Nanobody mutations against a Streblomastix strix SH3 domain-containing protein

The target is an SH3 domain-containing protein from Streblomastix strix, possibly a single domain of it: MSISSEYFEAIADYRGVKGDANYIAVMKGDVVRLIKKDKEWLTVQKDGDIGKVPKGILIQKENKISSEDIIGYN

The starting nanobody, numbered sequentially along the chain and not by an antibody scheme: QVQLQESGGGLVQAGGSLRLSCTTSGFDSSRYIMSWFRQAPGEEREFVGAIFPSVDYTDYADSVKGRFTISRDNAKNTFYLQMNSLKTEDTAVYYCAAGAPGGGSYTSPERYKYWGQGTQVTVSS

Co-folded model of the target and the binder:
Amino acid sequence: MSISSEYFEAIADYRGVKGDANYIAVMKGDVVRLIKKDKEWLTVQKDGDIGKVPKGILIQKENKISSEDIIGYN
Amino acid sequence: QVQLQESGGGLVQAGGSLRLSCTTSGFDSSRYIMSWFRQAPGEEREFVGAIFPSVDYTDYADSVKGRFTISRDNAKNTFYLQMNSLKTEDTAVYYCAAGAPGGGSYTSPERYKYWGQGTQVTVSS
């Protein structure tokens, strides 16, 4: 099993919760790194900051492994 | 009214340990990034470490990693800085700070809205 960071892309804006650092703002198109999954929320890292974003506005990005394995290990 | 009060500072010999406390009132500290900063005479305030509210994620300045640990007790509205293997370079006034979302890097003092008065830590050789 490979160990890798999971990344998500926001498909809508989320403004966070004013005055509450448990939540962070994202804009549509932002790519964030997963820290923790909860039932309704993902805790993610964006530019070093960490906080919750609603699960329903994030879609998992597939991490691309090298676009070509030219060494021939298949 | 918002208050942050540090305690537990003092004189300690190099190699020793000390635990600082930061007691908070007048705001819900569970909604803030809580951090420790320090300032030696003639120096700028230096980030020591932070604890995030959402997952108890912690981060530390390289100079203290492996020696200092931040923890919190939400029931007591208290944050702690456990300092082990102290060095003379750790001599400073230590400040507790609370940061709201946004406003810059959490390692920068500008991120932090509320500050304590500071407690002196002096490490003698």

Every structure and every effect on binding described here is a computational prediction, not a measurement.

Round 1 makes R31K in CDR1. Computationally, this variant binds comparably to the starting design, which remains the current lead. Lysine gives up the arginine's salt bridge to target D20 but still rests against that residue and keeps the main-chain hydrogen bond to target A21. The salt bridge therefore seems to contribute little.

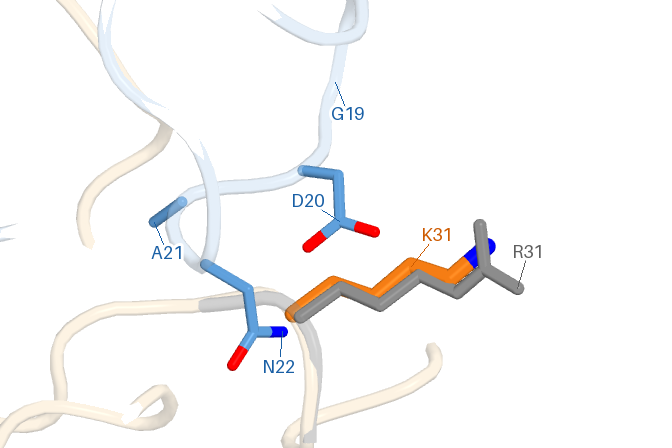
R31K beside target G19, D20, A21 and N22, with the old side chain in gray, the new one in orange and target residues in blue. Here and below, any dashes link polar atoms that lie close in one sampled model; some don't hold up in repeat predictions, and the text doesn't count them.

Round 2 pairs S30Q with Y32T in CDR1. Relative to the current lead, they make the nanobody a poorer predicted binder. Before the change, S30 has a backbone hydrogen bond with target N22, and Y32 just grazes target A21. The variant cannot be placed reliably on the target. Losing the tyrosine ring may unsettle the loop, though either mutation could be responsible.

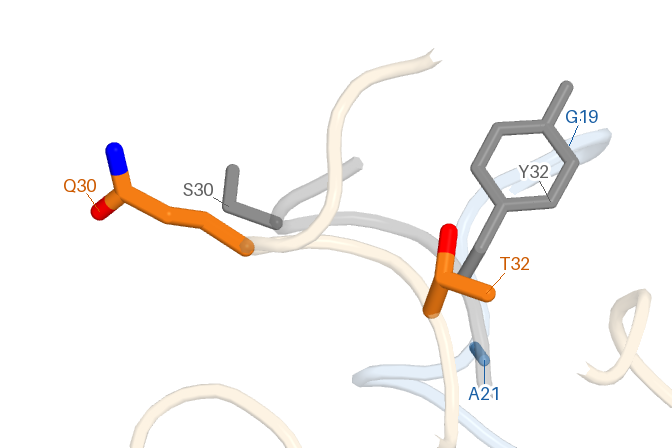
S30Q and Y32T with target G19 and A21.

Round 3 tests V55G in CDR2 and P101L in CDR3 against the current lead, and the prediction comes out worse. V55 lies against target K36 and T43, and P101 against the target loop from G19 to A21. No dependable pose emerges afterward. Glycine removes a packing side chain and leucine removes proline's backbone constraint, so both could loosen the fit.

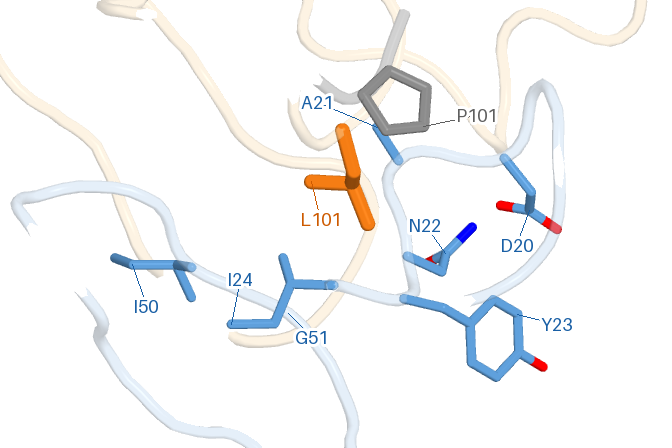
P101L laid onto the earlier design's pose, near target D20, A21, N22 and I50.

Round 4 combines F52K and Y57F in CDR2. In silico, affinity declines relative to the current lead. Both original rings pack against I50 on a target strand, and the variant's binding geometry is uncertain. A charged lysine is a plausible mismatch for that hydrophobic side chain, but this pair does not separate the two effects.

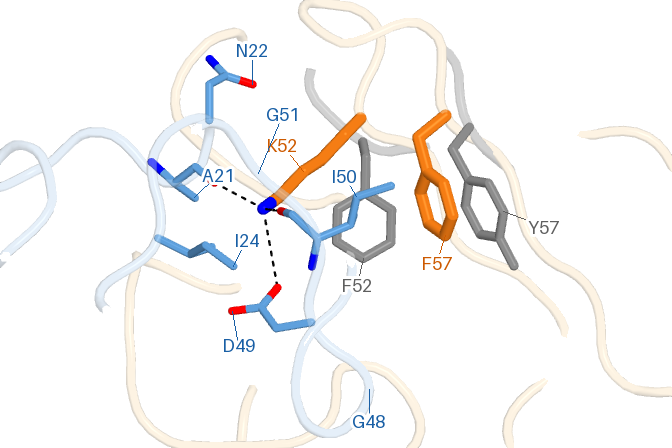
F52K and Y57F with target A21, N22, D49 and I50.

Round 5 introduces I33V in CDR1 and G104V in CDR3. Computationally, the nanobody carrying both binds better than the current lead, and both are carried forward. I33 only brushes target A21 and D49, and the shorter valine brushes A21 alone. Position 104 has no consistent target contact before or after. The contacts do not explain the gain or show which mutation supplies it.

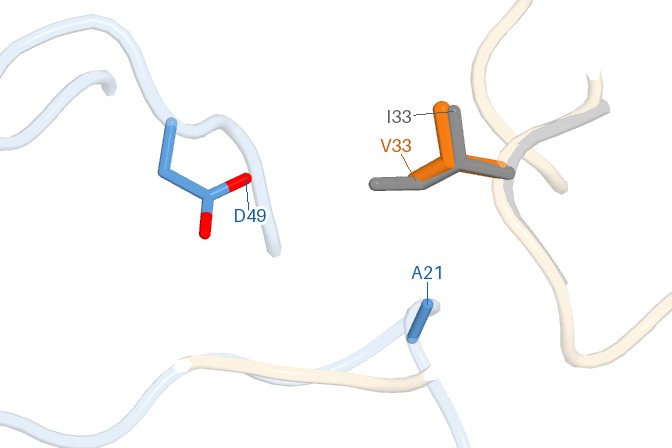
I33V with target A21 and D49.

Round 6 makes A100G in CDR3. Relative to the current lead, it gives an equivalent predicted binder and is not kept. Alanine and glycine both make only marginal contact with target A21. Farther along the loop, binder Y106 gains a main-chain hydrogen bond with target G48, without a clear net benefit.

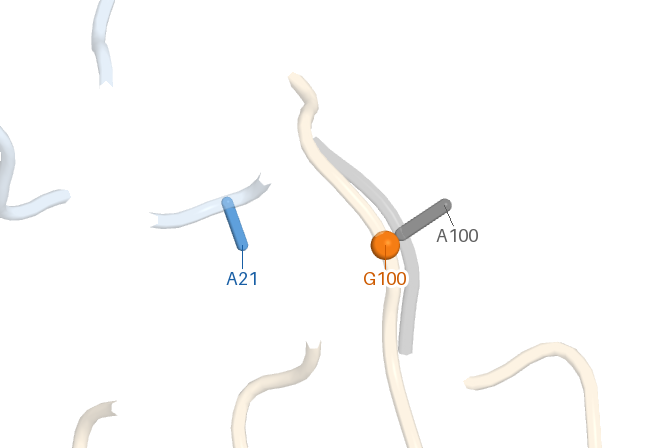
A100G beside target A21.

Round 7 sets F52L alone against the current lead, and predicted binding is far worse. The phenylalanine sits against target I50, whereas the leucine variant has no trustworthy pose. Since leucine is also hydrophobic, that property alone appears insufficient. The size or flat face of the ring probably matters.

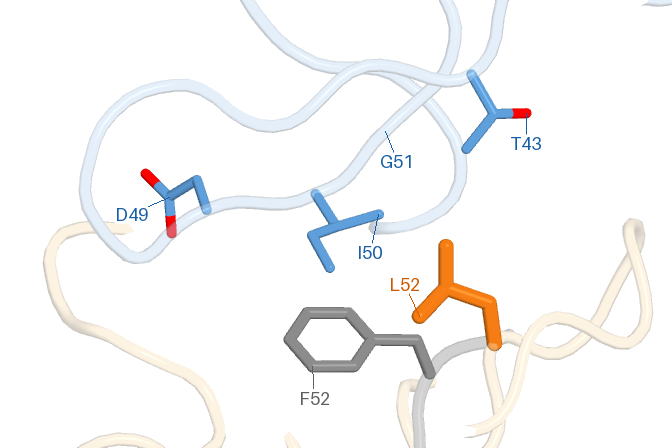
F52L with target T43, D49, I50 and G51.

Round 8 makes R111Y in CDR3. In silico, affinity falls below that of the current lead. R111 forms a salt bridge with target D49, and the tyrosine variant cannot be positioned with confidence. A neutral ring cannot supply the charge for that pairing, which is a likely reason for the loss.

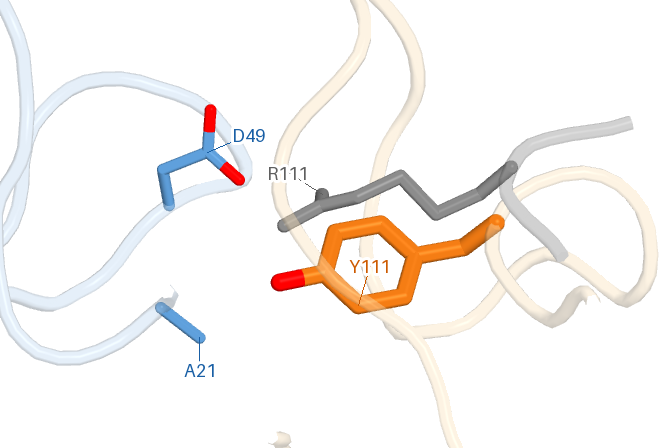
R111Y with target A21 and D49.

Round 9 joins V33W in CDR1 with F52D in CDR2. Computationally, this variant binds far less well than the current lead, and its pose is unresolved. Tryptophan adds considerable bulk where valine skims target A21, and aspartate puts a charge where the ring meets target I50. Either could hurt, although round 7 already suggests that losing F52 is costly.

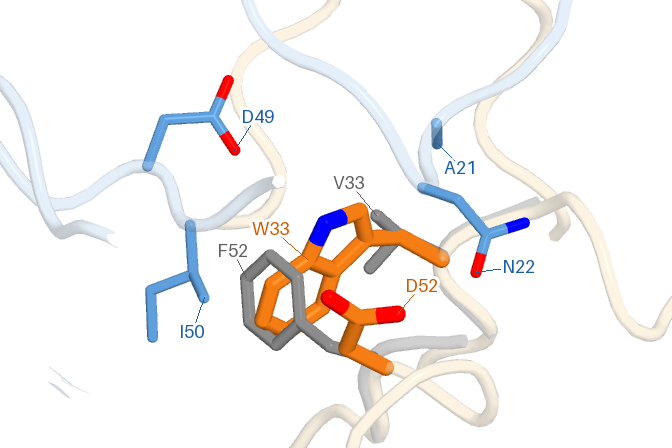
F52D and V33W laid onto the earlier design's pose, with target A21, N22, D49 and I50.

Round 10 combines P53W and Y57F in CDR2. Relative to the current lead, they make a better predicted binder, and both are kept. P53 lies against target A21 and N22, while tryptophan only grazes N22. Y57 by now contacts target I35 as well as I50, and phenylalanine preserves both hydrophobic contacts without the hydroxyl.

The neighboring binder residues also shift. S54 trades a hydrogen bond to target N22 for one to target K52, and V55 gains a backbone hydrogen bond with target K36 and packing against target K52. The benefit may come from CDR2 settling differently on the target's strands, but neither mutation can be credited alone.

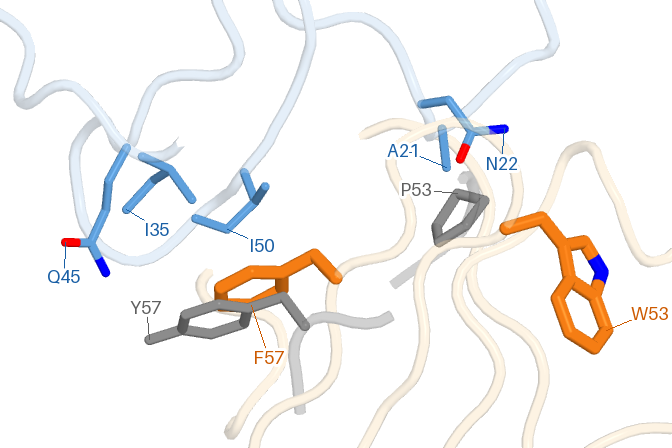
Y57F and P53W with target A21, N22, I35, Q45 and I50.

Round 11 tests A100G again, now against the updated lead, and the prediction is better, so the glycine is carried forward. Its contact with target A21 stays marginal, and binder S54 loses its hydrogen bond to target K52, neither of which accounts for a gain. The contrast with round 6 suggests that this mutation's value depends on the CDR2 changes made in between.

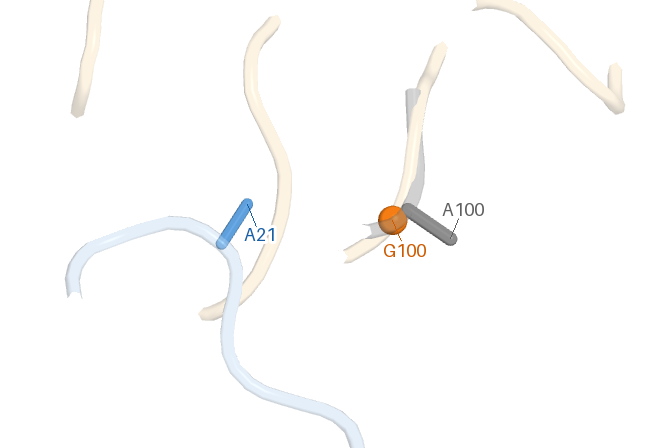
A100G next to target A21.

Round 12 makes R111H. In silico, affinity drops far below that of the current lead. The arginine's salt bridge to target D49 gives way to a complex with no reliable geometry. Histidine is shorter and mostly uncharged at neutral ph, so this result, like the tyrosine one, points to a need for a long, positive side chain.

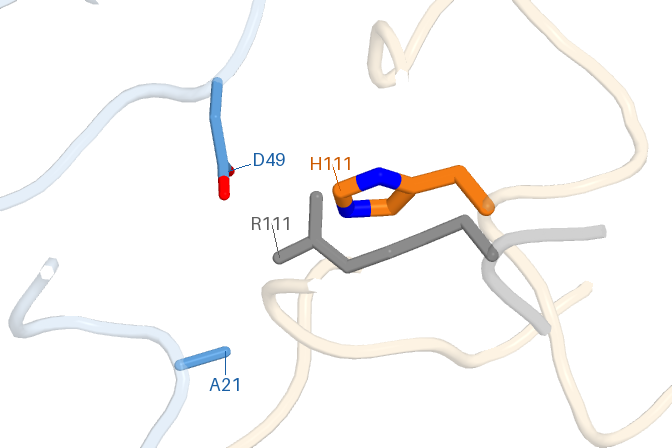
R111H with target A21 and D49.

Round 13 pairs F52P with D56N in CDR2. Computationally, the pair binds less well than the current lead. Proline still contacts target I50, but asparagine loses the aspartate's faint contact with target K36. Binder V55, between them, loses its backbone hydrogen bond with target K36 and its packing against target K52. Proline may reshape the loop, or removing the negative charge may weaken its attraction to those lysines.

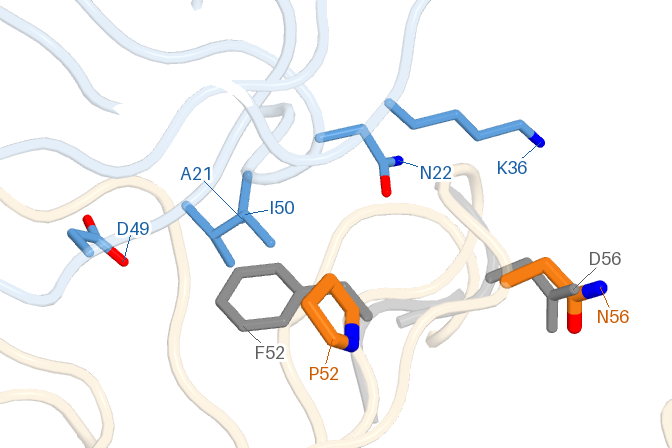
F52P and D56N with target N22, K36, D49 and I50.

Round 14 makes G100L. Relative to the current lead, it leaves the nanobody a much poorer predicted binder. Glycine hardly reaches target A21, whereas leucine packs against target G19, so the new contact does not translate into better modelled binding. With alanine and glycine both tolerated, a reasonable inference is that a bulky residue here disturbs how CDR3 sits.

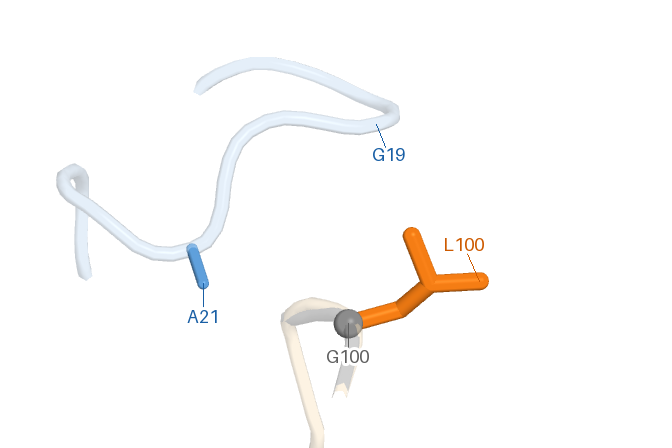
G100L with target G19 and A21.

Round 15 compares G99L plus G102A, both in CDR3, with the current lead, and the computed result is far worse. G99 lightly touches target A21, and G102 lightly touches target D49. The variant has no credible placement. These glycines may permit a tight turn or a close approach that side chains obstruct, though their separate roles are untested.

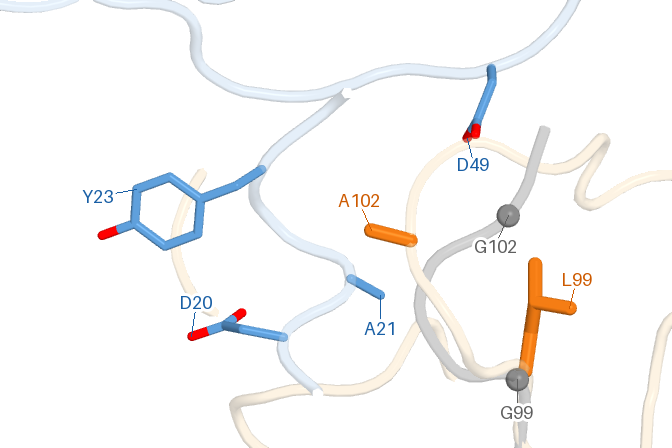
G102A and G99L laid onto the earlier design's pose, with target D20, A21, Y23 and D49.

Round 16 makes S54Y in CDR2. In silico, affinity declines from that of the current lead. Tyrosine keeps the backbone hydrogen bond and packing with target N22 and also reaches target K52. However, serine's additional hydrogen bond to N22 disappears, as does the bond between binder V55 and target K36. A small polar residue seems to suit this spot better than a large ring.

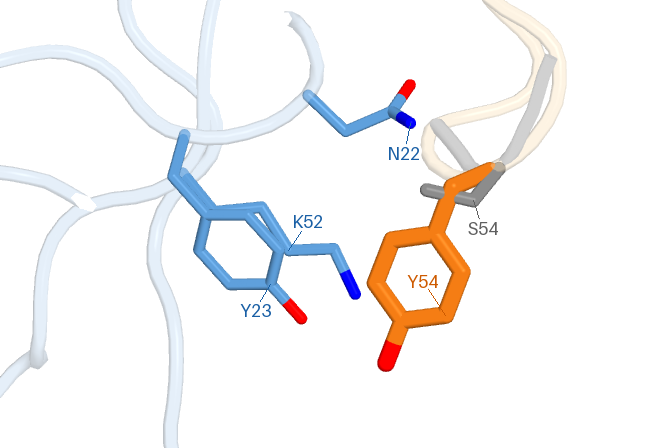
S54Y with target N22, Y23 and K52.

Round 17 combines V55Y in CDR2 with S105H in CDR3. Computationally, this variant binds far less favorably than the current lead. Tyrosine keeps valine's contact with target T43 and adds I50, but loses the packing against target N22 and K52 and the backbone hydrogen bond with K36. Histidine stays against target G48 without serine's hydrogen bond to its backbone.

Elsewhere, binder Y106 loses its packing against target G48 and D49. A regained salt bridge from R31 to target D20 and a hydrogen bond from S54 to target K52 do not compensate. Larger side chains may displace both loops, but the share due to each is unknown.

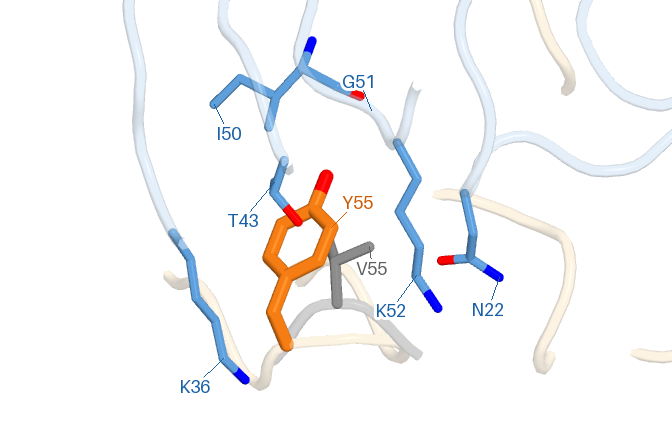
V55Y with target N22, K36, T43, I50 and K52.

Round 18 returns to R31K. Relative to the current lead, it yields an equivalent predicted binder, so arginine stays. Both residues rest against target D20 and share a main-chain hydrogen bond with target A21. As in round 1, arginine's particular head group appears dispensable.

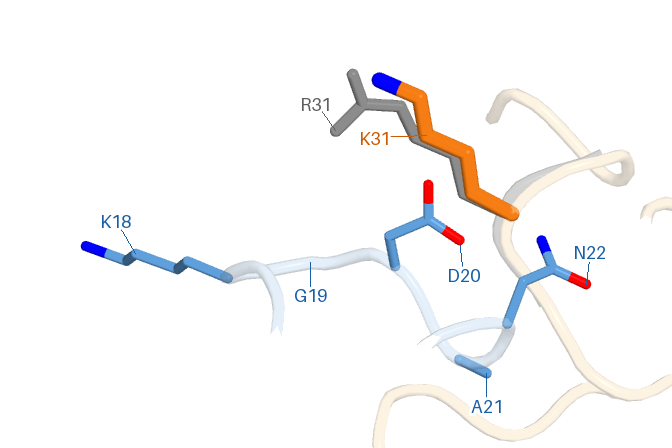
R31K with target K18, G19, D20, A21 and N22.

Round 19 tests K113D in CDR3 against the current lead, and predicted binding is better, so the mutation is kept. Neither lysine nor aspartate holds a steady contact with the target. Binder S105 loses its hydrogen bond to the backbone of target G48, and Y106 loses packing against target D49. The contacts leave the gain unexplained, though the charge reversal might act through loop shape or longer-range electrostatics.

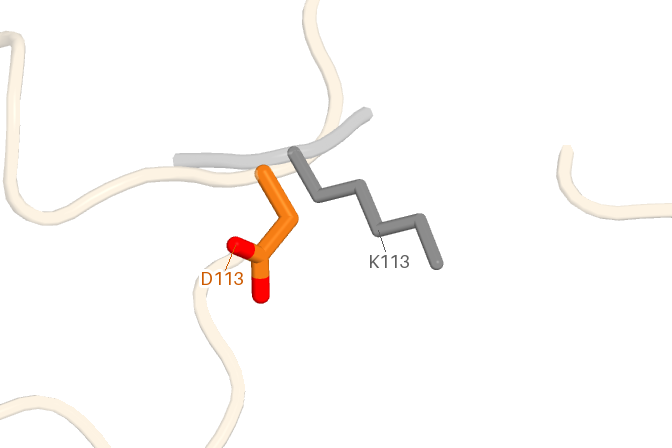
K113D, with no target residue close enough to be drawn.

The best design overall comes from round 19 and carries I33V, P53W, Y57F, A100G, G104V and K113D. It is predicted to bind far better than the starting nanobody, with moderate confidence in the modelled interface.

Its sequence is: QVQLQESGGGLVQAGGSLRLSCTTSGFDSSRYVMSWFRQAPGEEREFVGAIFWSVDFTDYADSVKGRFTISRDNAKNTFYLQMNSLKTEDTAVYYCAAGGPGGVSYTSPERYDYWGQGTQVTVSS

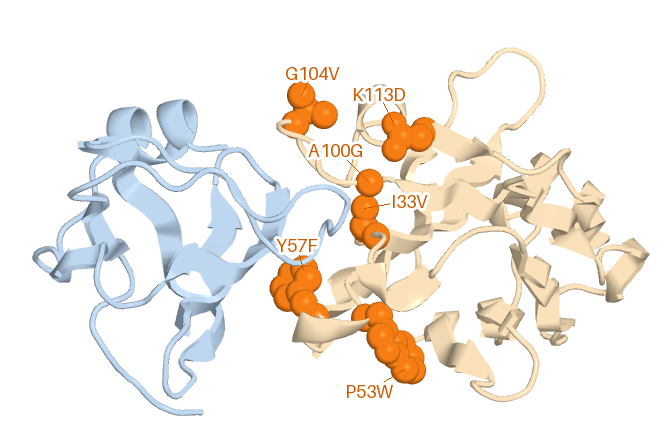
The whole final complex, with the target in pale blue, the binder in pale orange and side chains that differ from the start as orange spheres.

Against this target, the predictions most clearly favor phenylalanine at binder position 52, against target I50, and arginine at 111, paired with target D49. Around them, F57 covers the hydrophobic target residues I35 and I50, while S105 and Y106 meet target G48. In CDR2 they favor a small polar residue at 54, beside target N22. They also lean toward valine at 55, by target K36, T43 and K52, although that evidence comes only from paired mutations.

The target loop from G19 to N22 is held by P101 and by backbone hydrogen bonds involving binder positions 30 and 31, with arginine or lysine equally acceptable at 31. The predictions favor a very small residue at 100, preferably glycine in the final background, and aspartate over lysine at 113. They argue against replacing the ring at 52, removing the positive charge at 111 or adding bulk at 54 or 100. Less certainly, they also disfavor enlarging the glycines at 99 and 102.